Side-chain swaps in a minibinder against a bacterial dehydratase

The target is a bacterial dehydratase, possibly one domain of it: MNDADFHVAVGDSIHFSKTVSESDVYLFAGITGDLSDVHCNAEYMSKSAFGQRIAHGVLCMGFMSTASTVMYTPHVDKYVGLTPVSQGYDSVRFMAPVFFGDTVTIAYTIDKLEGTKRRALAAVVATNQRGETVARATHVMRWVPVQVSEAA

The starting minibinder: MKLLNEVISQLSKKSKKLLKKIMKEIKKEAKGKSPEEFKKIKNALLDKAVELDEDLYVANHVINKEYDERVAKDNSAESRIKFVEDVIKIIEAN

A model of the two together, with the target as the first chain:
Amino acid sequence: MNDADFHVAVGDSIHFSKTVSESDVYLFAGITGDLSDVHCNAEYMSKSAFGQRIAHGVLCMGFMSTASTVMYTPHVDKYVGLTPVSQGYDSVRFMAPVFFGDTVTIAYTIDKLEGTKRRALAAVVATNQRGETVARATHVMRWVPVQVSEAA
Amino acid sequence: MKLLNEVISQLSKKSKKLLKKIMKEIKKEAKGKSPEEFKKIKNALLDKAVELDEDLYVANHVINKEYDERVAKDNSAESRIKFVEDVIKIIEAN
């Protein structure tokens, strides 16, 4: 791919925000099986230094996935014979707790385009409504070949 | 500040030394700044602290919580600097 084939440029940035509800955390716990007391046991957590339950750190990675969709979906019809798929996340760190009721905002910023590898690297930073960083990562999006149905 | 004292008292000597350095840097860099700029500098330097030493995760949370409580009552430049100085004193006492 040439740089123009990505239809995004280094420095392009989008934001996605989600308020984390109790039901979001319970659904995630139910889907994943991660029923840890830190996420699910209010009485237990009332006695901790946090003072209340916290969301799963990895739930924020779900929001990072949404941010990547927001970045690339406007361009998917322009990727002839290729589709962007998430290859992975590097250097993931959970840096502060996410409480029920917090609004988490993802900033997804294109950091590097690697045309020969058909990859884009994005700096991904999750912040809460108090301006604290709750998570960060590098997201790797890779464009992979897909079969295209031929007209007759 | 009672919770912050308890959390800091459980930190290793290495972690306390790093946290103290970060708090002094906040005092130096954020002095004379607007309330918004002060908070941005504080957040950025505390983020740096957790990146360098993950054992500071809980202490950083408690510092941020106590800061927000302090400035909700008095957001003067003197109050913000006093908070940072109070945290340094707690580290030095433990």
């Amino acid at each position: 791919m040439n740089d123009a084939d990505f239809h995004v440029a280094v420095g392009d940035s989008i934001h996605f925000s989600k308020t984390v509800s109790e039901s979001d955390v319970y659904l995630f716990a139910g889907i994943t099986g991660d029923l840890s007391d830190v996420h699910c046991n209010a009485e237990y957590m009332s006695k901790s230094a946090f003072g209340q339950r916290i969301a799963h750190g990895v739930l924020c990675m779900g929001f990072m996935s949404t941010a990547s969709t927001v970045m690339y979906t406007p361009h998917v019809d322009k990727y002839v014979g290729l589709t962007p798929v998430s290859q992975g996340y590097d250097s993931v760190r959970f840096m502060a707790p996410v409480f029920f009721g917090d609004t988490v905002t993802i900033a997804y910023t294109i950091d590097k385009l690697e045309g020969t590898k058909r990859r884009a690297l994005a700096a991904v930073v999750a912040t809460n409504q108090r301006g604290e960083t709750v998570a960060r990562a590098t997201h790797v999006m890779r464009w992979v070949p897909v079969q295209v149905s031929e007209a007759a | 500040m009672k919770l912050l004292n308890e959390v800091i008292s459980q930190l290793s000597k290495k972690s306390k030394k790093l946290l103290k350095k970060i708090m002094k840097e906040i005092k130096k860099e954020a002095k004379g700044k607007s309330p918004e700029e002060f908070k941005k500098i504080k957040n950025a330097l505390l983020d740096k602290a957790v990146e360098l030493d993950e054992d500071l995760y809980v202490a950083n949370h408690v510092i941020n919580k106590e800061y927000d409580e302090r400035v909700a009552k008095d957001n003067s430049a003197e109050s913000r600097i006093k908070f940072v100085e109070d945290v340094i004193k707690i580290i030095e006492a433990n």

All structures and binding effects described here are computed rather than measured.

1. Would the K39N, D68Y design bind better or worse than the starting binder, the first incumbent? Prediction: Worse. On helix 4, Y68 removes a negative charge near target E132, rests against target R130 and hydrogen-bonds to its backbone. On helix 3, N39 loses lysine's faint touch on R130. These seemingly favorable contacts do not explain the decline.

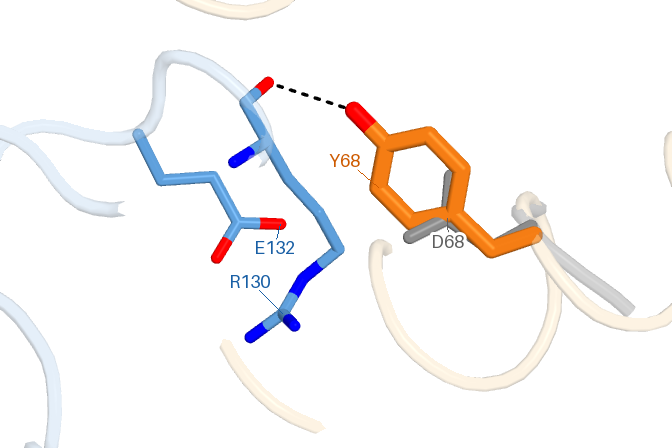
D68Y beside target R130 and E132, with the old side chain gray, the new one orange and target residues blue. Throughout, dashed lines are the polar contacts of just the one model drawn; only those that persist from model to model count as bonds in the text.

2. What is the effect of V7S and D47M on binding? Prediction: Strongly negative. V7 on helix 1 only grazes target A49, whereas D47 on helix 3 lies against target M95 and hydrogen-bonds to target T133. The variant cannot be placed reliably on the target. Losing aspartate's polar bond may matter, as may putting a small polar serine in helix 1.

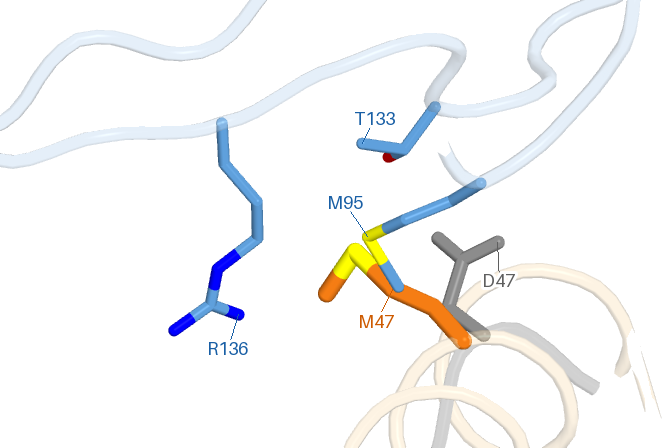
D47M with target M95, T133 and R136.

3. Do N43Y, E78K and I90L disrupt association with the target? Prediction: Yes, association is weakened. N43 on helix 3 hydrogen-bonds to the backbone of target R130 and G131. Tyrosine trades those bonds for packing along target R130, G131 and E132, while binder N64 and D68 lose their contacts with E132. Both helix 5 swaps lie outside the interface, but could act through the fold.

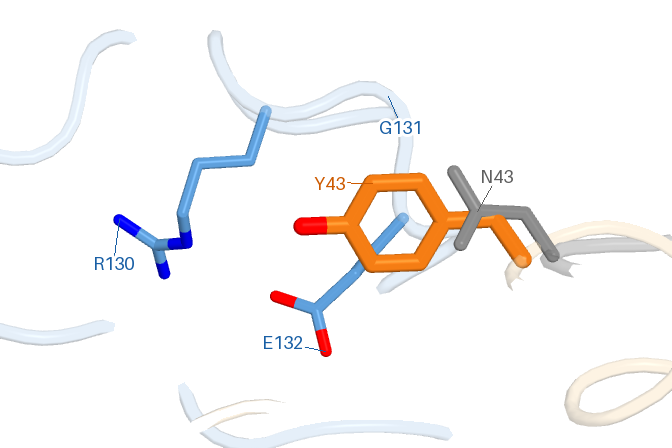
N43Y with target R130, G131 and E132.

4. Would N43R with H61N bind better or worse than the incumbent? Prediction: Far worse. Besides replacing N43, this design removes the helix 4 histidine that nestles against target F50, P97 and F99. No dependable bound structure emerges. Asparagine may cover that hydrophobic patch poorly, though either swap could be responsible.

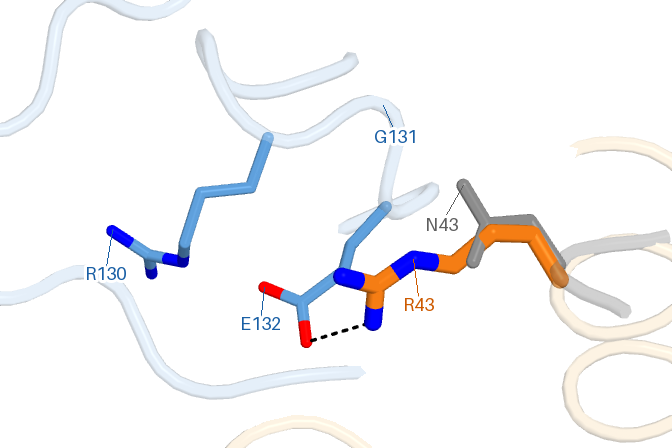
N43R beside target R130, G131 and E132.

5. What effect do E51R and Y57P have on binding? Prediction: Strongly negative. E51 on helix 3 touches target M95 and forms a salt bridge with target R136. Y57 on helix 4 covers target F50, M95, A96 and P97 and hydrogen-bonds to the A96 backbone. The variant's placement is uncertain, but arginine could repel R136, and proline removes the aromatic ring and may distort the helix.

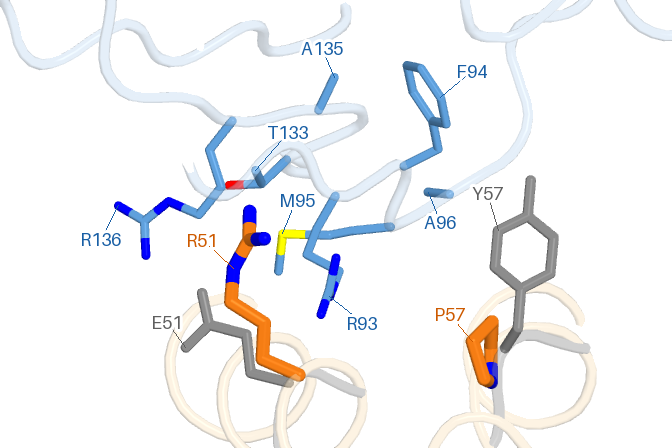
Y57P and E51R laid onto the incumbent's pose, near target R93, M95, A96 and R136.

6. Do L3I, K39H and Y57V disrupt association? Prediction: Yes, association is weakened. Of tyrosine's partners, V57 keeps only target M95, and I3 on helix 1 loses leucine's contact with target A49. H39 gains a hydrogen bond to the target R130 backbone, and binder V58 reaches target F50, but these gains apparently cannot replace the lost packing.

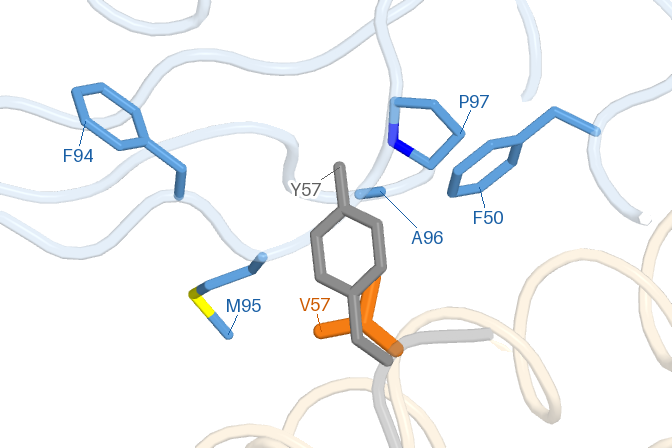
Y57V with target F50, M95, A96 and P97.

7. Would the N43Y, V50L, E85K design bind better or worse than the incumbent, still the starting binder? Prediction: Better, and it becomes the incumbent. Y43 lies along target R130, G131 and E132 as in design 3, but here keeps a hydrogen bond to the R130 backbone. L50 on helix 3 offers target M95 a larger hydrophobic partner, while position 85 on helix 5 stays outside the interface. Binder D47 loses its bond to target T133, N64 stops packing against target E132, and D68 no longer sits near that like charge. Tyrosine's bond or leucine's bulk may explain the gain, but neither is tested alone.

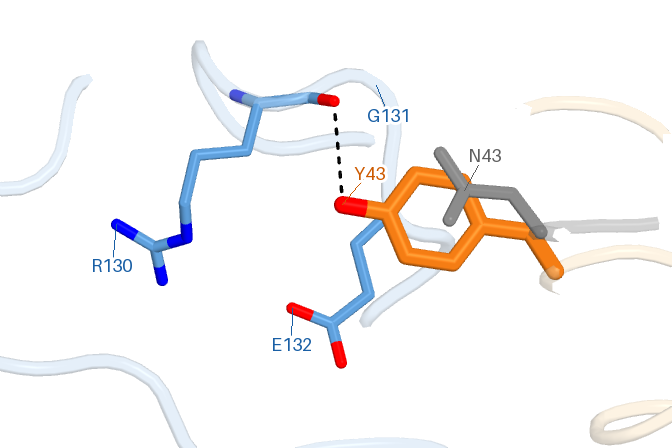
N43Y alongside target R130, G131 and E132.

8. What is the effect of adding N60K and D68R? Prediction: Positive. Both swaps join the incumbent. On helix 4, N60 has no lasting target contact, whereas the longer lysine hydrogen-bonds to the target M95 backbone. R68 leans against target R130, which aspartate only brushed, despite their shared positive charge. Binder Y43 stops packing against R130, and binder N64 loses a hydrogen bond to target E132. The new contacts plausibly outweigh these losses.

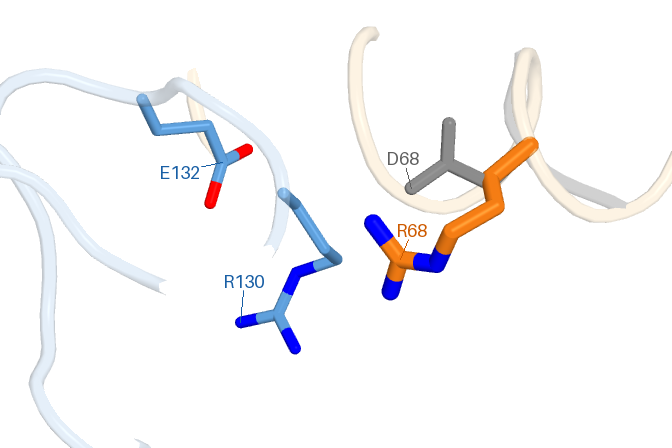
D68R with target R130 and E132.

9. Do Y43Q, E51Y and E54K disrupt association? Prediction: Yes, severely. Q43 only skims the target's R130–E132 loop, where tyrosine bonded and packed. Both salt bridges also vanish, from E51 to target R136 and from E54 on helix 4 to target R93. New hydrogen bonds from binder K39 and Y57 to the target backbone seem insufficient to compensate.

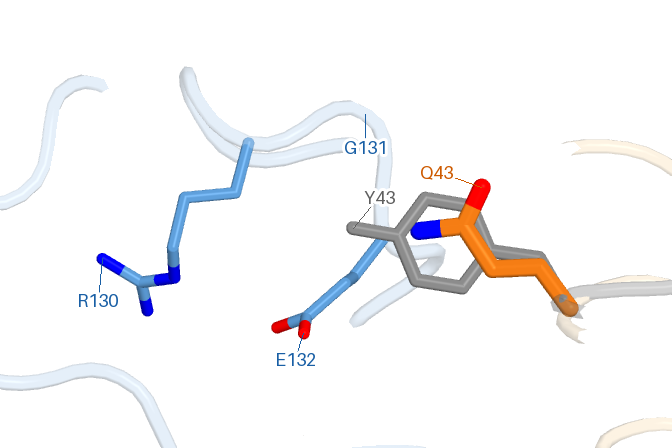
Y43Q with target R130, G131 and E132.

10. Would E54Q with K60A bind better or worse than the incumbent? Prediction: Worse. Neutral Q54 gives up the salt bridge and merely grazes target R93 and F94, while alanine cannot make lysine's bond to the target M95 backbone. Binder D47 and Y57 regain hydrogen bonds to target T133 and A96, respectively, apparently without making up the difference.

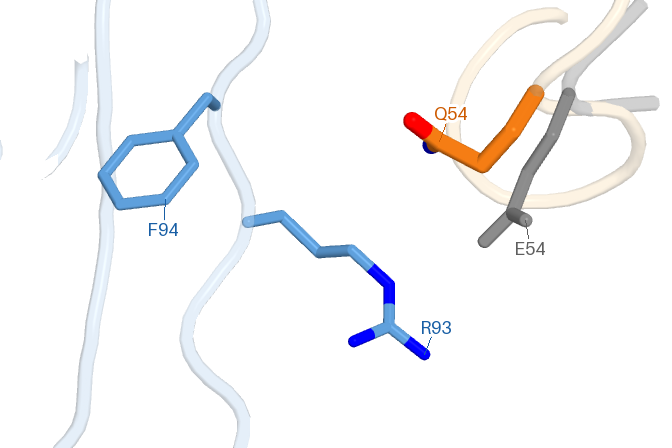
E54Q with target R93 and F94.

11. How do Y43I, D47P and L50M affect binding? Prediction: Very negatively. All three sit on helix 3, where Y43 holds the target's R130–E132 loop and D47 and L50 meet target M95. There is no trustworthy bound arrangement to inspect. Proline within the helix is a likely culprit, though losing tyrosine could also contribute.

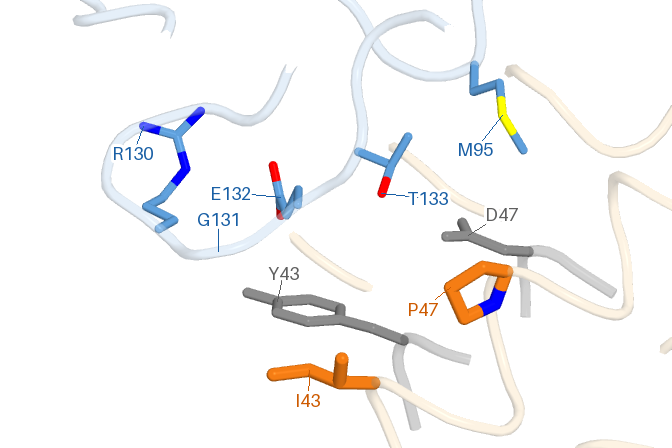
Y43I and D47P with target M95 and R130 through T133.

12. Do E51M, K60Q and H61F disrupt association? Prediction: Yes, severely. M51 exchanges the salt bridge to target R136 for packing against target R93 and M95, and Q60 loses the M95 backbone bond. F61 retains histidine's target partners F50, P97 and F99, but binder L3 leaves target A49. The lost polar contacts may explain the drop, although phenylalanine could also fit less well.

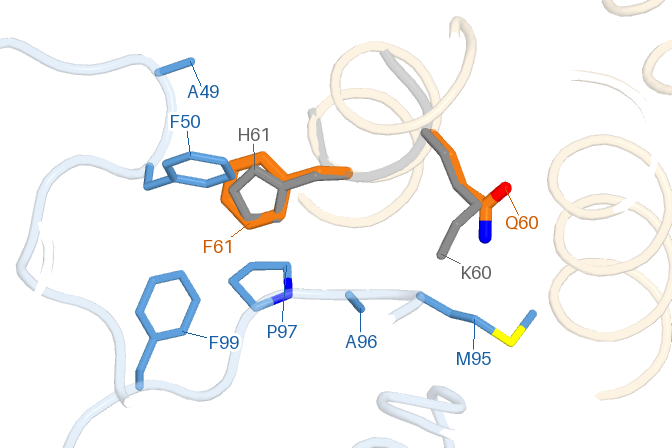
H61F and K60Q with target F50, M95, P97 and F99.

13. Would the L45Y, K48I, E54P design bind better or worse than the incumbent? Prediction: Neither; about the same, so the incumbent stays. Positions 45 and 48 on helix 3 make no lasting target contact before or after. P54 loses the salt bridge to target R93, suggesting that this bridge is dispensable and that K60A may be the costlier swap in design 10. Proline is probably tolerated because it sits near the start of helix 4.

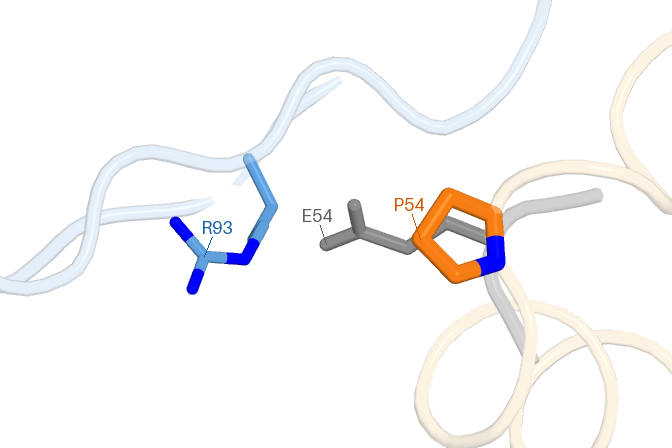
E54P with target R93.

14. What is the effect of L50I, E54M and Y57H on binding? Prediction: Strongly negative. I50 still meets target M95, while M54 loses the salt bridge and just brushes target F94. H57 keeps target F50 but lets go of M95, A96 and P97. Given design 13, the smaller ring at 57 is a likelier cause than the missing bridge.

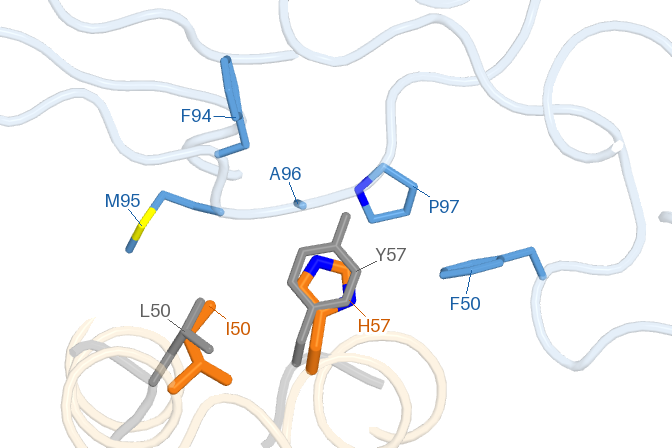
Y57H and L50I with target F50, M95, A96 and P97.

15. Do Y43K and D47L disrupt association? Prediction: Yes, severely. K43 touches target G131 and bonds to its backbone, but lacks tyrosine's contacts with target R130 and E132. L47 still rests against target M95, and binder Y57 regains its bond to target A96. These modest changes do not fully explain so large a drop.

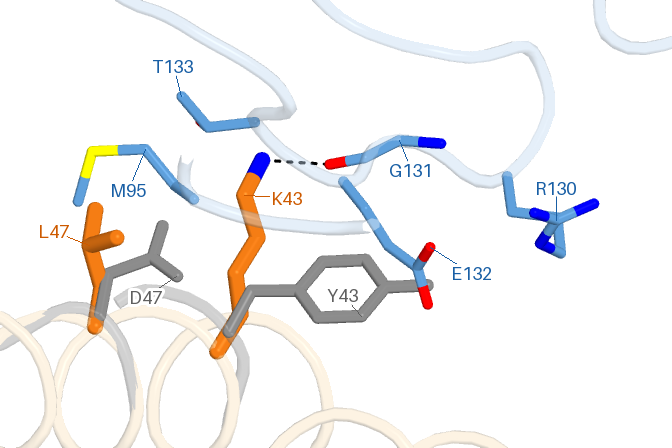
Y43K and D47L with target M95 and R130 through T133.

The best overall is design 8, which carries N43Y, V50L, N60K, D68R and E85K. Its interface is confidently modelled, and it is predicted to bind far better than the start.

Its sequence: MKLLNEVISQLSKKSKKLLKKIMKEIKKEAKGKSPEEFKKIKYALLDKALELDEDLYVAKHVINKEYRERVAKDNSAESRIKFVKDVIKIIEAN

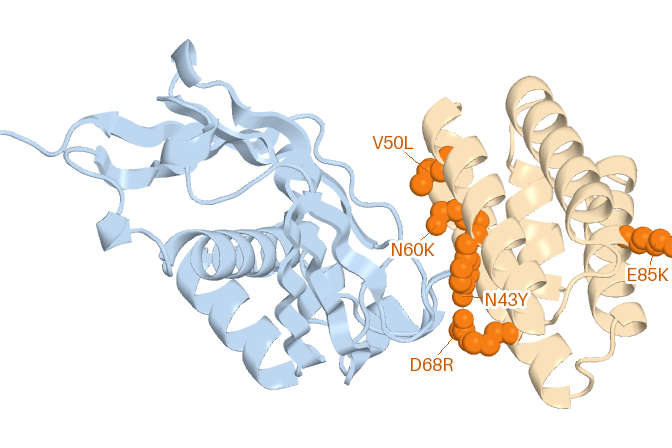
The final complex, with the target pale blue, the binder pale orange and side chains that differ from the start as orange spheres.

What does this target want from a binder? The predictions favor helices 3 and 4 covering its hydrophobic loop residues and bonding to its exposed backbone. Binder Y57 and H61 supply rings for the target patch of F50, M95, A96, P97 and F99. Binder D47 and L50 pack against M95, K60 donates a hydrogen bond to its backbone, and L3 on helix 1 meets target A49. Binder Y43 and R68 engage the loop around target R130, while acidic E51 pairs with target R136. Position 54 appears more forgiving.

The predictions disfavor smaller side chains at binder position 57, proline at 47 or 57, and losing the acids at 47 and 51 or the lysine at 60. Because every design combines swaps, each of these single-position preferences remains an inference.